Q: A tryptophan sits amid the helical site that this minibinder faces on large ribosomal subunit protein uL18 from Staphylothermus marinus.

The target sequence: MARGPRYKVPKRRRREGKTNYYKRYKMVLSGHPRFVVRKTLKHIIVQIVTAKPEGDITIAAAHSRELYKKYGWMGGLGNTPAAYLTGLLAALRGLKAGIKYAVPDIGLHVPTRGAKVFAAIKAANDVGLKVPVGEEVVPSDDRIRGEHIASWAKMLQEASPEAYERFFSKYISRGFDPTQLPTHFEEVKNRILEEYKDVLGE

The starting binder: QSLTPEEIRELAEEGAKKRGVDLEGLYRIALAMYEVLQEYYPGEFDYEEFIQLIKDGDMDALFDFMERYFNF

Folding the sequences together gives this model.
């Protein structure tokens, strides 16, 4: 591939060795930041990044661990409600930094209807950071609020209190009733929105 | 893709017999799982795998199945 870059040191081997130079060059030309959503087994990580020749620059980010540490979230940190709230945080921080549009980047995942990564993207659109997404792949509002978790908790407790205590043990050890998760989701969402009201009130 | 409570009980009878576990416990949990999955994941969960897991009577595998969709 031709080396036509305007970088100050095109010969300097600053590449991380694992970064595709051609892909990075094309991203610099696009000019659009990416709304990056990644999930681990336990967490959601959302970043708004812009590509530069010398590497990605993170403009804004949020980690689902912050939901617990800063906003008192008592639910799981890798579920659909957590994905929405983490995406919301990242999007608000992006708006504060002047980002109004980003291209979605969910990695190499095959698109699955209702996947939690799309809940994070919906949160961005909900607060006015445009991230293109098909409505058909976004999880239902009930799943975003955690109604499915609350309903399962209620039905499992009725079906087998022993199984309920075993499988909701993390909620129980935190002293949190999972049937209240949707109400709690709204409370935490409102805390986040209140913190960033100056960004939204413009 | 639908199951009646009677069909779920028949699956649970097979699973309880195969695994040697309590029929009523398996049935009540399987029914609760089915109702929640149909309500919140209609057409989005692996129906044949769910049926087979009930027939196996493997409660741990059933709960792992639920974790895949719910990620509590």
């Amino acid at each position: 591939m031709a080396r036509g870059p305007r970088y100050k040191v095109p010969k300097r081997r600053r590449r991380e060795g694992k970064t595709n130079y051609y892909k990075r060059y094309k991203m610099v030309l696009s000019g659009h930041p990416r709304f990056v959503v990644r999930k681990t087994l336990k967490h959601i990580i959302v970043q708004i990044v812009t590509a530069k020749p010398e590497g990605d620059i993170t403009i804004a980010a949020a980690h689902s661990r912050e939901l617990y540490k800063k906003y008192g979230w008592m639910g799981g940190l890798g579920n659909t409600p957590a994905a929405y709230l983490t995406g919301l945080l990242a999007a608000l921080r992006g708006l504060k930094a002047g980002i109004k549009y980003a291209v979605p980047d969910i990695g190499l995942h095959v698109p699955t209807r209702g996947a939690k990564v799309f809940a994070a993207i919906k949160a961005a659109n909900d607060v006015g950071l445009k991230v293109p997404v098909g409505e058909e792949v976004v999880p239902s509002d009930d799943r975003i609020r955690g109604e499915h978790i609350a309903s399962w908790a209620k039905m499992l407790q009725e079906a087998s209190p022993e199984a309920y205590e075993r499988f909701f043990s993390k909620y129980i050890s935190r002293g949190f009733d999972p049937t209240q998760l949707p109400t709690h989701f709204e409370e935490v969402k409102n805390r986040i929105l209140e913190e960033y009201k100056d960004v939204l009130g413009e | 893709q639908s199951l009646t409570p009677e069909e779920i009980r028949e699956l649970a009878e097979e699973g309880a017999k195969k695994r040697g576990v309590d029929l009523e416990g398996l049935y009540r949990i399987a029914l609760a799982m089915y109702e929640v999955l149909q309500e919140y994941y209609p057409g989005e969960f692996d129906y044949e795998e769910f049926i087979q897991l009930i027939k196996d009577g493997d409660m741990d595998a059933l709960f792992d199945f639920m974790e895949r969709y719910f990620n509590f």

How do they meet?

A: Every structure and binding effect here is computed, and none is measured. The tryptophan is the target's W152, touched by M33 and V36 from binder helix 2, F63, M66 and F70 from helix 4, and the terminal F72. The binder ends there, so higher numbers always belong to the target.

Q: What about M33W, V36Y and Y40W in helix 2? M33 touches W152, V36 touches W152 and M155, and Y40 lies across D142, R143, E147, H148 and S151.

A: This variant is predicted to bind worse than the start. W33 also reaches M155 and L156, and Y36 hydrogen-bonds to the H148 backbone, but binder residues 28, 29 and 35 lose contacts. The added bulk may displace the helix.

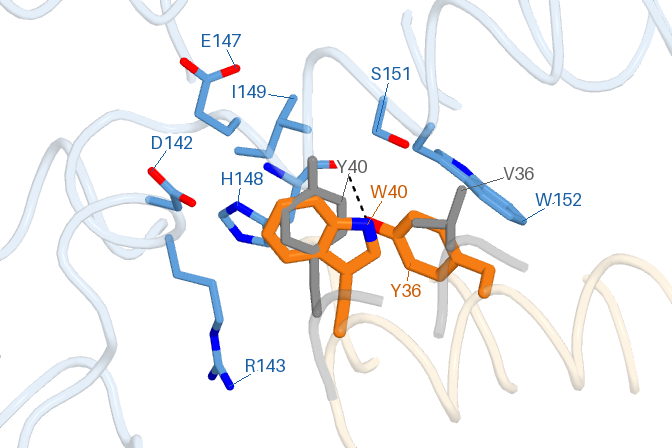
Y40W and V36Y near target H148 and W152, with old side chains gray, new ones orange and target residues blue. The close-ups each come from a single predicted structure, whose polar contacts are dashed; the text goes by what most predictions agree on, which may be fewer bonds.

Q: And F63L alone? That ring rests against W152, L156 and F167.

A: Predicted binding is about the same, so the start stays. Leucine keeps only F167, suggesting that the ring is dispensable.

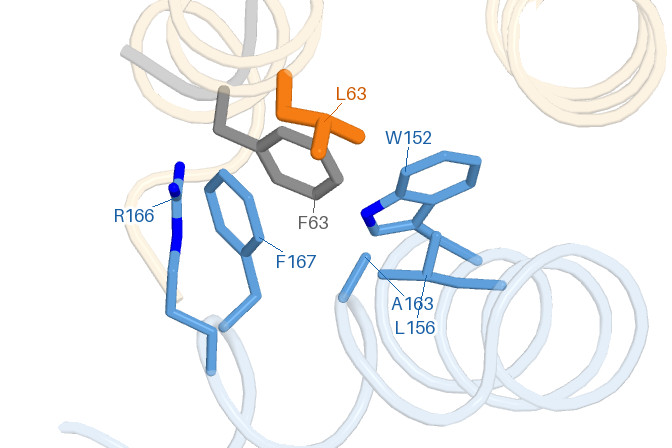
F63L beside target W152, L156 and F167.

Q: Suppose F63L comes with E35I and F70L? E35 touches M155, and F70 touches H148, I149 and W152.

A: The modelled interaction gets stronger, making this the best design so far, and all three edits carry forward. I35 and L70 keep those partners, while L63 touches W152 and F167. Isoleucine plausibly suits the nonpolar M155 better than glutamate does, though its effect isn't isolated.

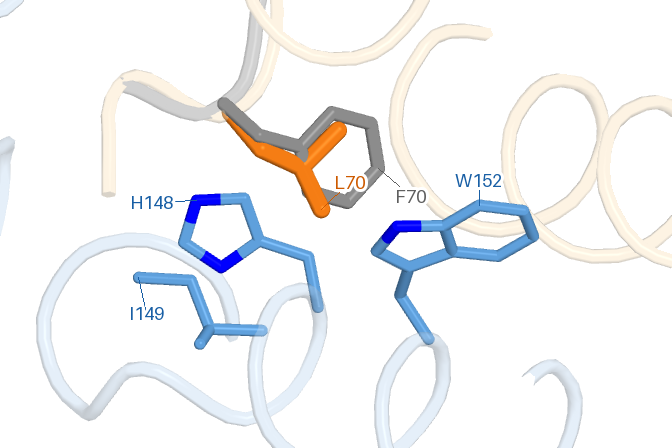
F70L beside target H148, I149 and W152.

Q: What of Y40H, D60E and N71Y? Y40 covers its broad patch, D60 in helix 4 forms a salt bridge with R166, and N71 in the tail grazes G78, N79 and K116.

A: The variant is less likely to bind, by the model. E60 keeps the bridge and Y71 rests on N79, but H40 loses D142 and S151. That shrunken footprint may be the cost.

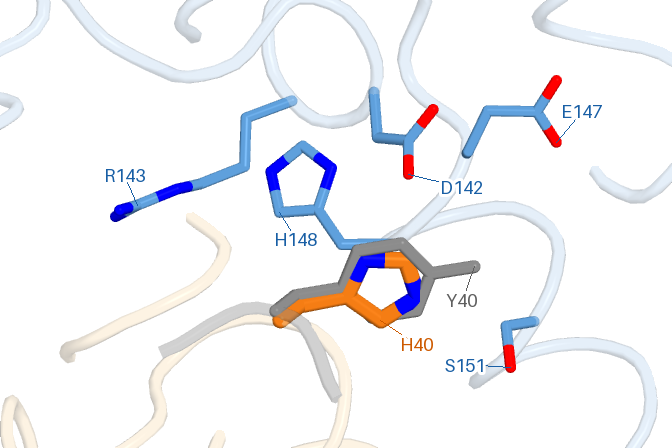
Y40H with target D142, R143, E147, H148 and S151.

Q: How does M66W fare, where methionine leans on W152?

A: It is predicted to bind far worse. W66 touches both W152 and F167, but helix 2 loses contacts with A159, S160 and M155. The large ring probably crowds the core and shifts that helix.

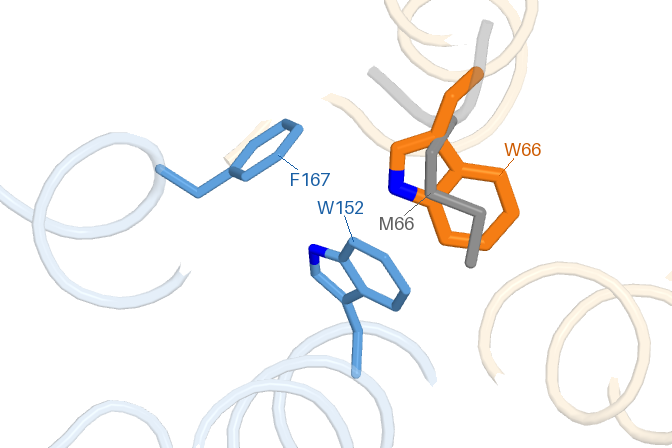
M66W beside target W152 and F167.

Q: And R28I, M33V and Y40E? R28 hydrogen-bonds to the backbone of E158 and A159, M33 meets W152, and Y40 spans the patch around E147.

A: This is far less likely to bind, by the model, and no reliable pose emerges. Glutamate near the acidic D142 and E147 could be unfavorable, but there are no dependable contacts to confirm it.

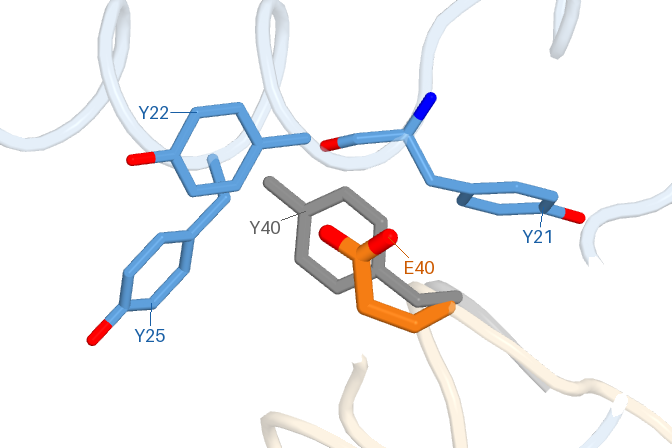
Y40E, with the old binder laid onto the new pose, near target Y21, Y22 and Y25.

Q: What about E39K, P42G and N71G? Neither E39 nor P42 has a lasting partner, and N71 only brushes G78, N79 and K116.

A: The modelled interaction is essentially unchanged. G71 stays marginal, Y40 gains a hydrogen bond to S151, and E44 loses its salt bridge to R143. The edited side chains seem to contribute little.

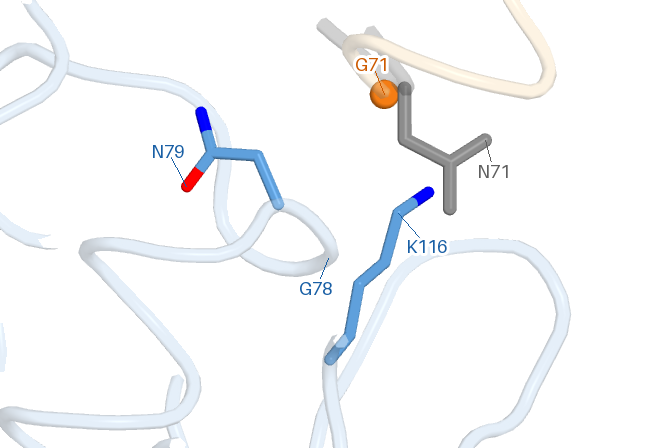
N71G near target G78, N79 and K116.

Q: Take M33Y, Y40L and E67V. The old residues touch W152, the H148 patch and F167, respectively.

A: The variant is predicted to bind far worse and cannot be placed with confidence, so contacts offer no explanation. The earlier variant without a reliable pose also alters positions 33 and 40, which casts suspicion on them.

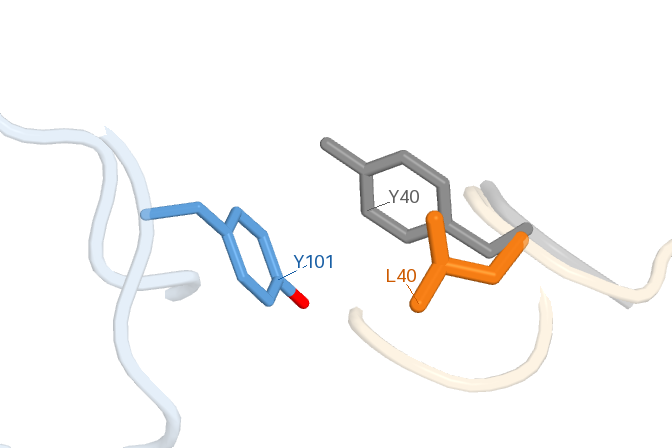
Y40L, with the old binder laid onto the new pose, near target Y101.

Q: And M33S, I35A and Y41R? M33 sits on W152, I35 on M155, and the binder's loop residue Y41 on R143 and H148.

A: The modelled interaction gets weaker. S33 still meets W152, but A35 hardly reaches M155. R41 hydrogen-bonds to T112 and the R113 backbone while bringing its positive charge close to R143. Repulsion and thinner nonpolar packing may both contribute.

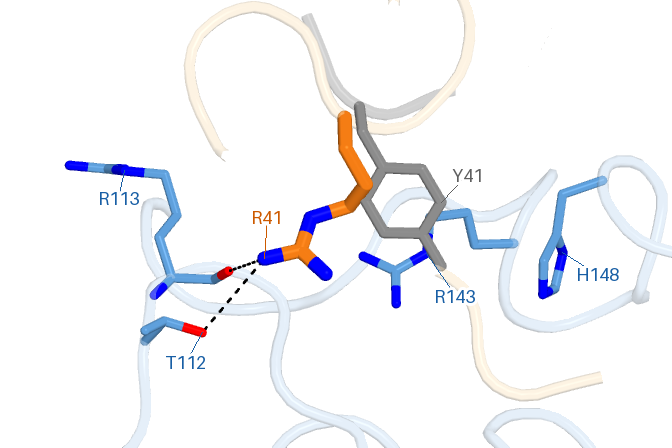
Y41R among target T112, R113, R143 and H148.

Q: What happens with V36Y, Y40H and F72T? V36 touches W152, Y40 its usual patch, and F72 lies against I149, F167, F168 and Y171.

A: Predicted binding holds about level. H40 merely grazes S151, while Y36 bonds to the H148 backbone and covers S151, W152 and M155. T72 makes backbone hydrogen bonds with G76, N79 and Y171. These gains may offset the loss at 40.

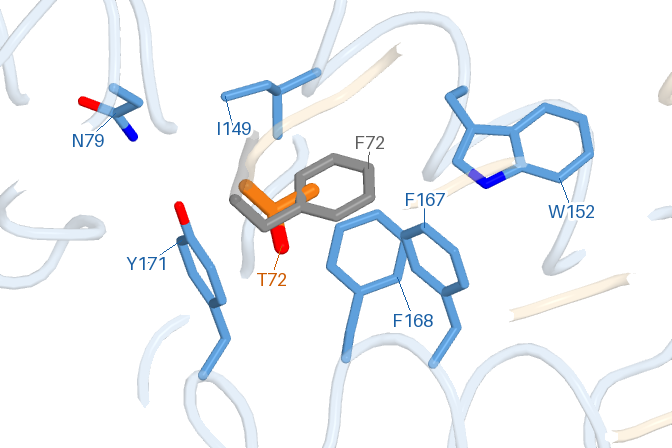
F72T near target N79, I149, F167, F168 and Y171.

Q: How about V36W, Y40A and E44S? V36 rests on W152, while Y40 and E44 both engage R143, the latter by a salt bridge.

A: It is about as likely to bind, by the model. A40 and S44 largely let go, but W36 touches H148, W152 and M155 and hydrogen-bonds to S151 and the H148 backbone. Again, a ring at 36 may compensate.

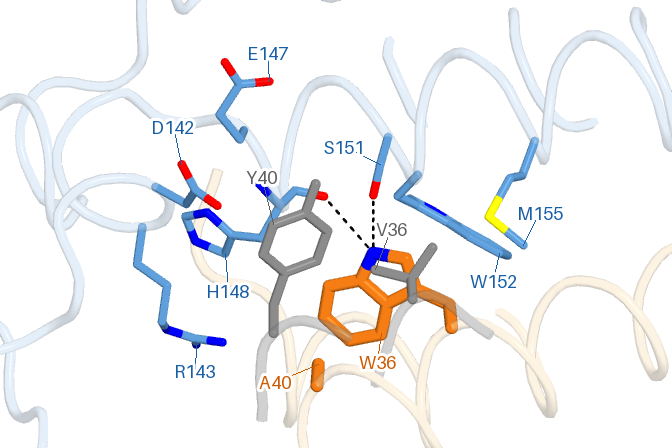
V36W and Y40A with target R143, H148, S151, W152 and M155.

Q: And R28K, Y41F and D56E? R28 bonds to the backbone of E158 and A159, Y41 touches R143 and H148, and D56 in helix 3 has no regular partner.

A: The prediction hardly moves, so these edits are left behind. K28 touches A159 without the hydrogen bonds, and F41 keeps both partners, suggesting the tyrosine hydroxyl is unnecessary.

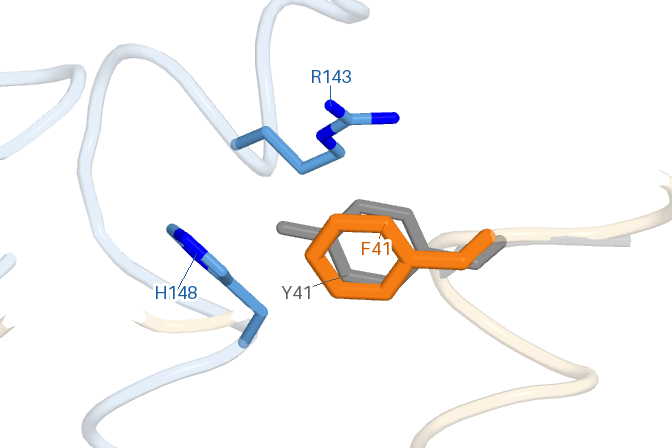
Y41F beside target R143 and H148.

Q: What of M33R, I35M and F72W? M33 meets W152, I35 meets M155, and F72 meets I149, F167, F168 and Y171.

A: The modelled interaction gets much weaker. R33 and M35 keep their partners and W72 reaches W152 and the G76 backbone, but binder residues 28, 29 and 32 lose contacts. A charge in the nonpolar core is one plausible cause, and bulk at the tail another.

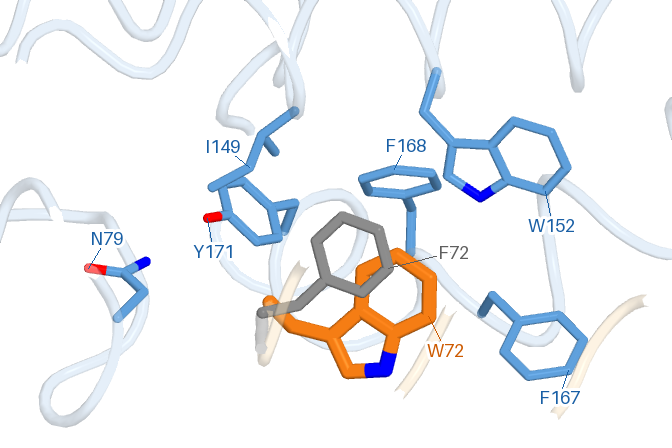
F72W near target W152, F167, F168 and Y171.

Q: Consider I29T, A32Q and V36W, where the old residues touch S160, M155 and W152, respectively.

A: This is predicted to bind far worse. Q32 keeps M155 and W36 bonds to the H148 backbone, but R28, T29 and I35 lose their partners. V36W is tolerated alongside Y40A, so the trouble may be the other edits, or crowding with Y40 still present.

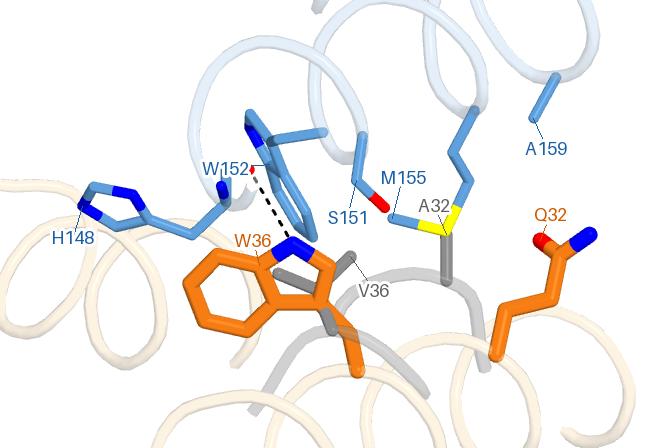
V36W and A32Q with target H148, W152, M155 and A159.

Q: And Y41F, M59I and E67N? Y41 lies on R143 and H148, M59 makes no lasting target contact, and E67 touches F167.

A: The variant is predicted to bind slightly better and becomes the best design so far. F41 and N67 keep the same partners, I59 stays off the target, and L70 adds F167. The contacts don't clearly explain this small gain.

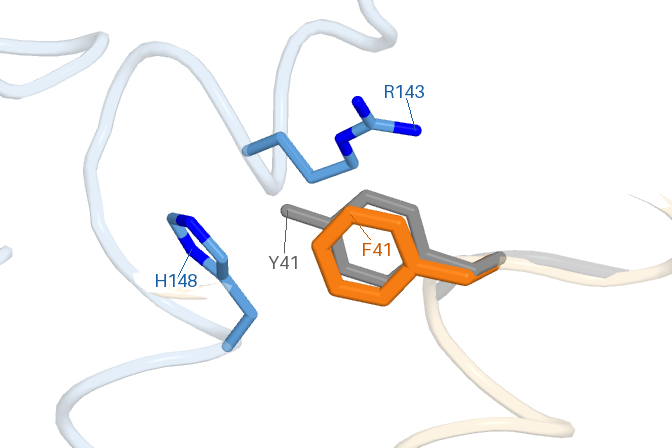
Y41F against target R143 and H148.

Q: What does F72A do? In this design, F72 holds N79 and Y171 only through backbone hydrogen bonds.

A: The modelled interaction gets stronger, and the edit joins the best design so far. A72 keeps those bonds, adds one to the G76 backbone and touches I149, while N71 bonds to the backbone of target L41. A small side chain probably lets the tail settle. Threonine and tryptophan also reach G76 in variants that bring no gain, so that bond alone may not explain it.

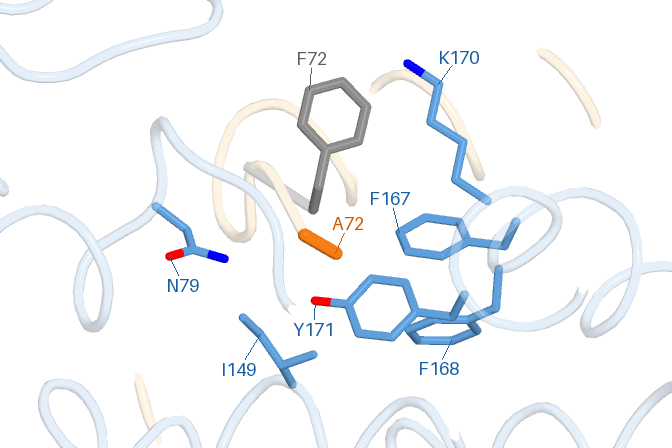
F72A near target N79, I149, F168 and Y171.

Q: How about M33L, E44D and D60Q? M33 touches W152, while E44 and D60 form salt bridges with R143 and R166.

A: Predicted binding stays about the same, and the edits aren't kept. L33 still meets W152, D44 pairs with R113 instead, and Q60 hydrogen-bonds to R166. Each seems to preserve enough of the old chemistry.

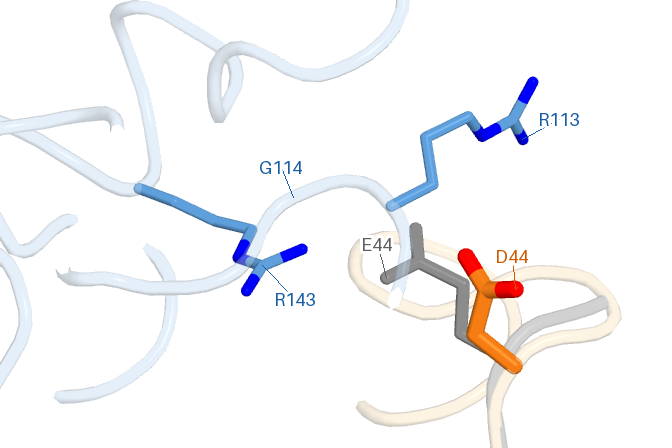
E44D near target R113, G114 and R143.

Q: Which design comes out best overall?

A: The one carrying E35I, Y41F, M59I, F63L, E67N, F70L and F72A. It is predicted to bind far better than the start, with a confidently modelled interface.

Its sequence: QSLTPEEIRELAEEGAKKRGVDLEGLYRIALAMYIVLQEYFPGEFDYEEFIQLIKDGDIDALLDFMNRYLNA

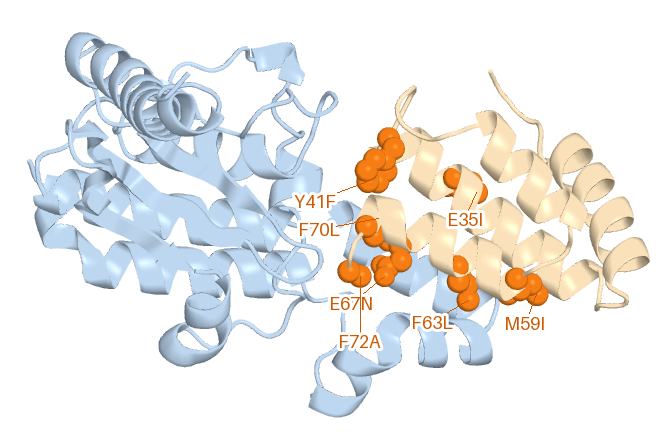
The whole final complex, with the target pale blue, the binder pale orange and side chains that differ from the start as orange spheres.

Q: So what does this target want from a binder?

A: The predictions favor moderately sized nonpolar side chains around the target's W152, M155 and F167: methionine or leucine at binder position 33, isoleucine at 35, valine at 36, methionine at 66, and leucine at 63 and 70. Toward R143 and H148, they favor tyrosine at 40 and an aromatic ring at 41. Losing Y40 is tolerated only in variants with a ring at 36.

At the edges, they favor keeping I29 and A32, acidic or polar partners at 44 and 60 for the target's arginines, and alanine at 72, where the backbone does the hydrogen bonding.

The clearest thing to avoid is tryptophan at 66. Aromatic, polar or charged residues at 33 and arginine at 41 also accompany weaker predicted binding, though always alongside other edits.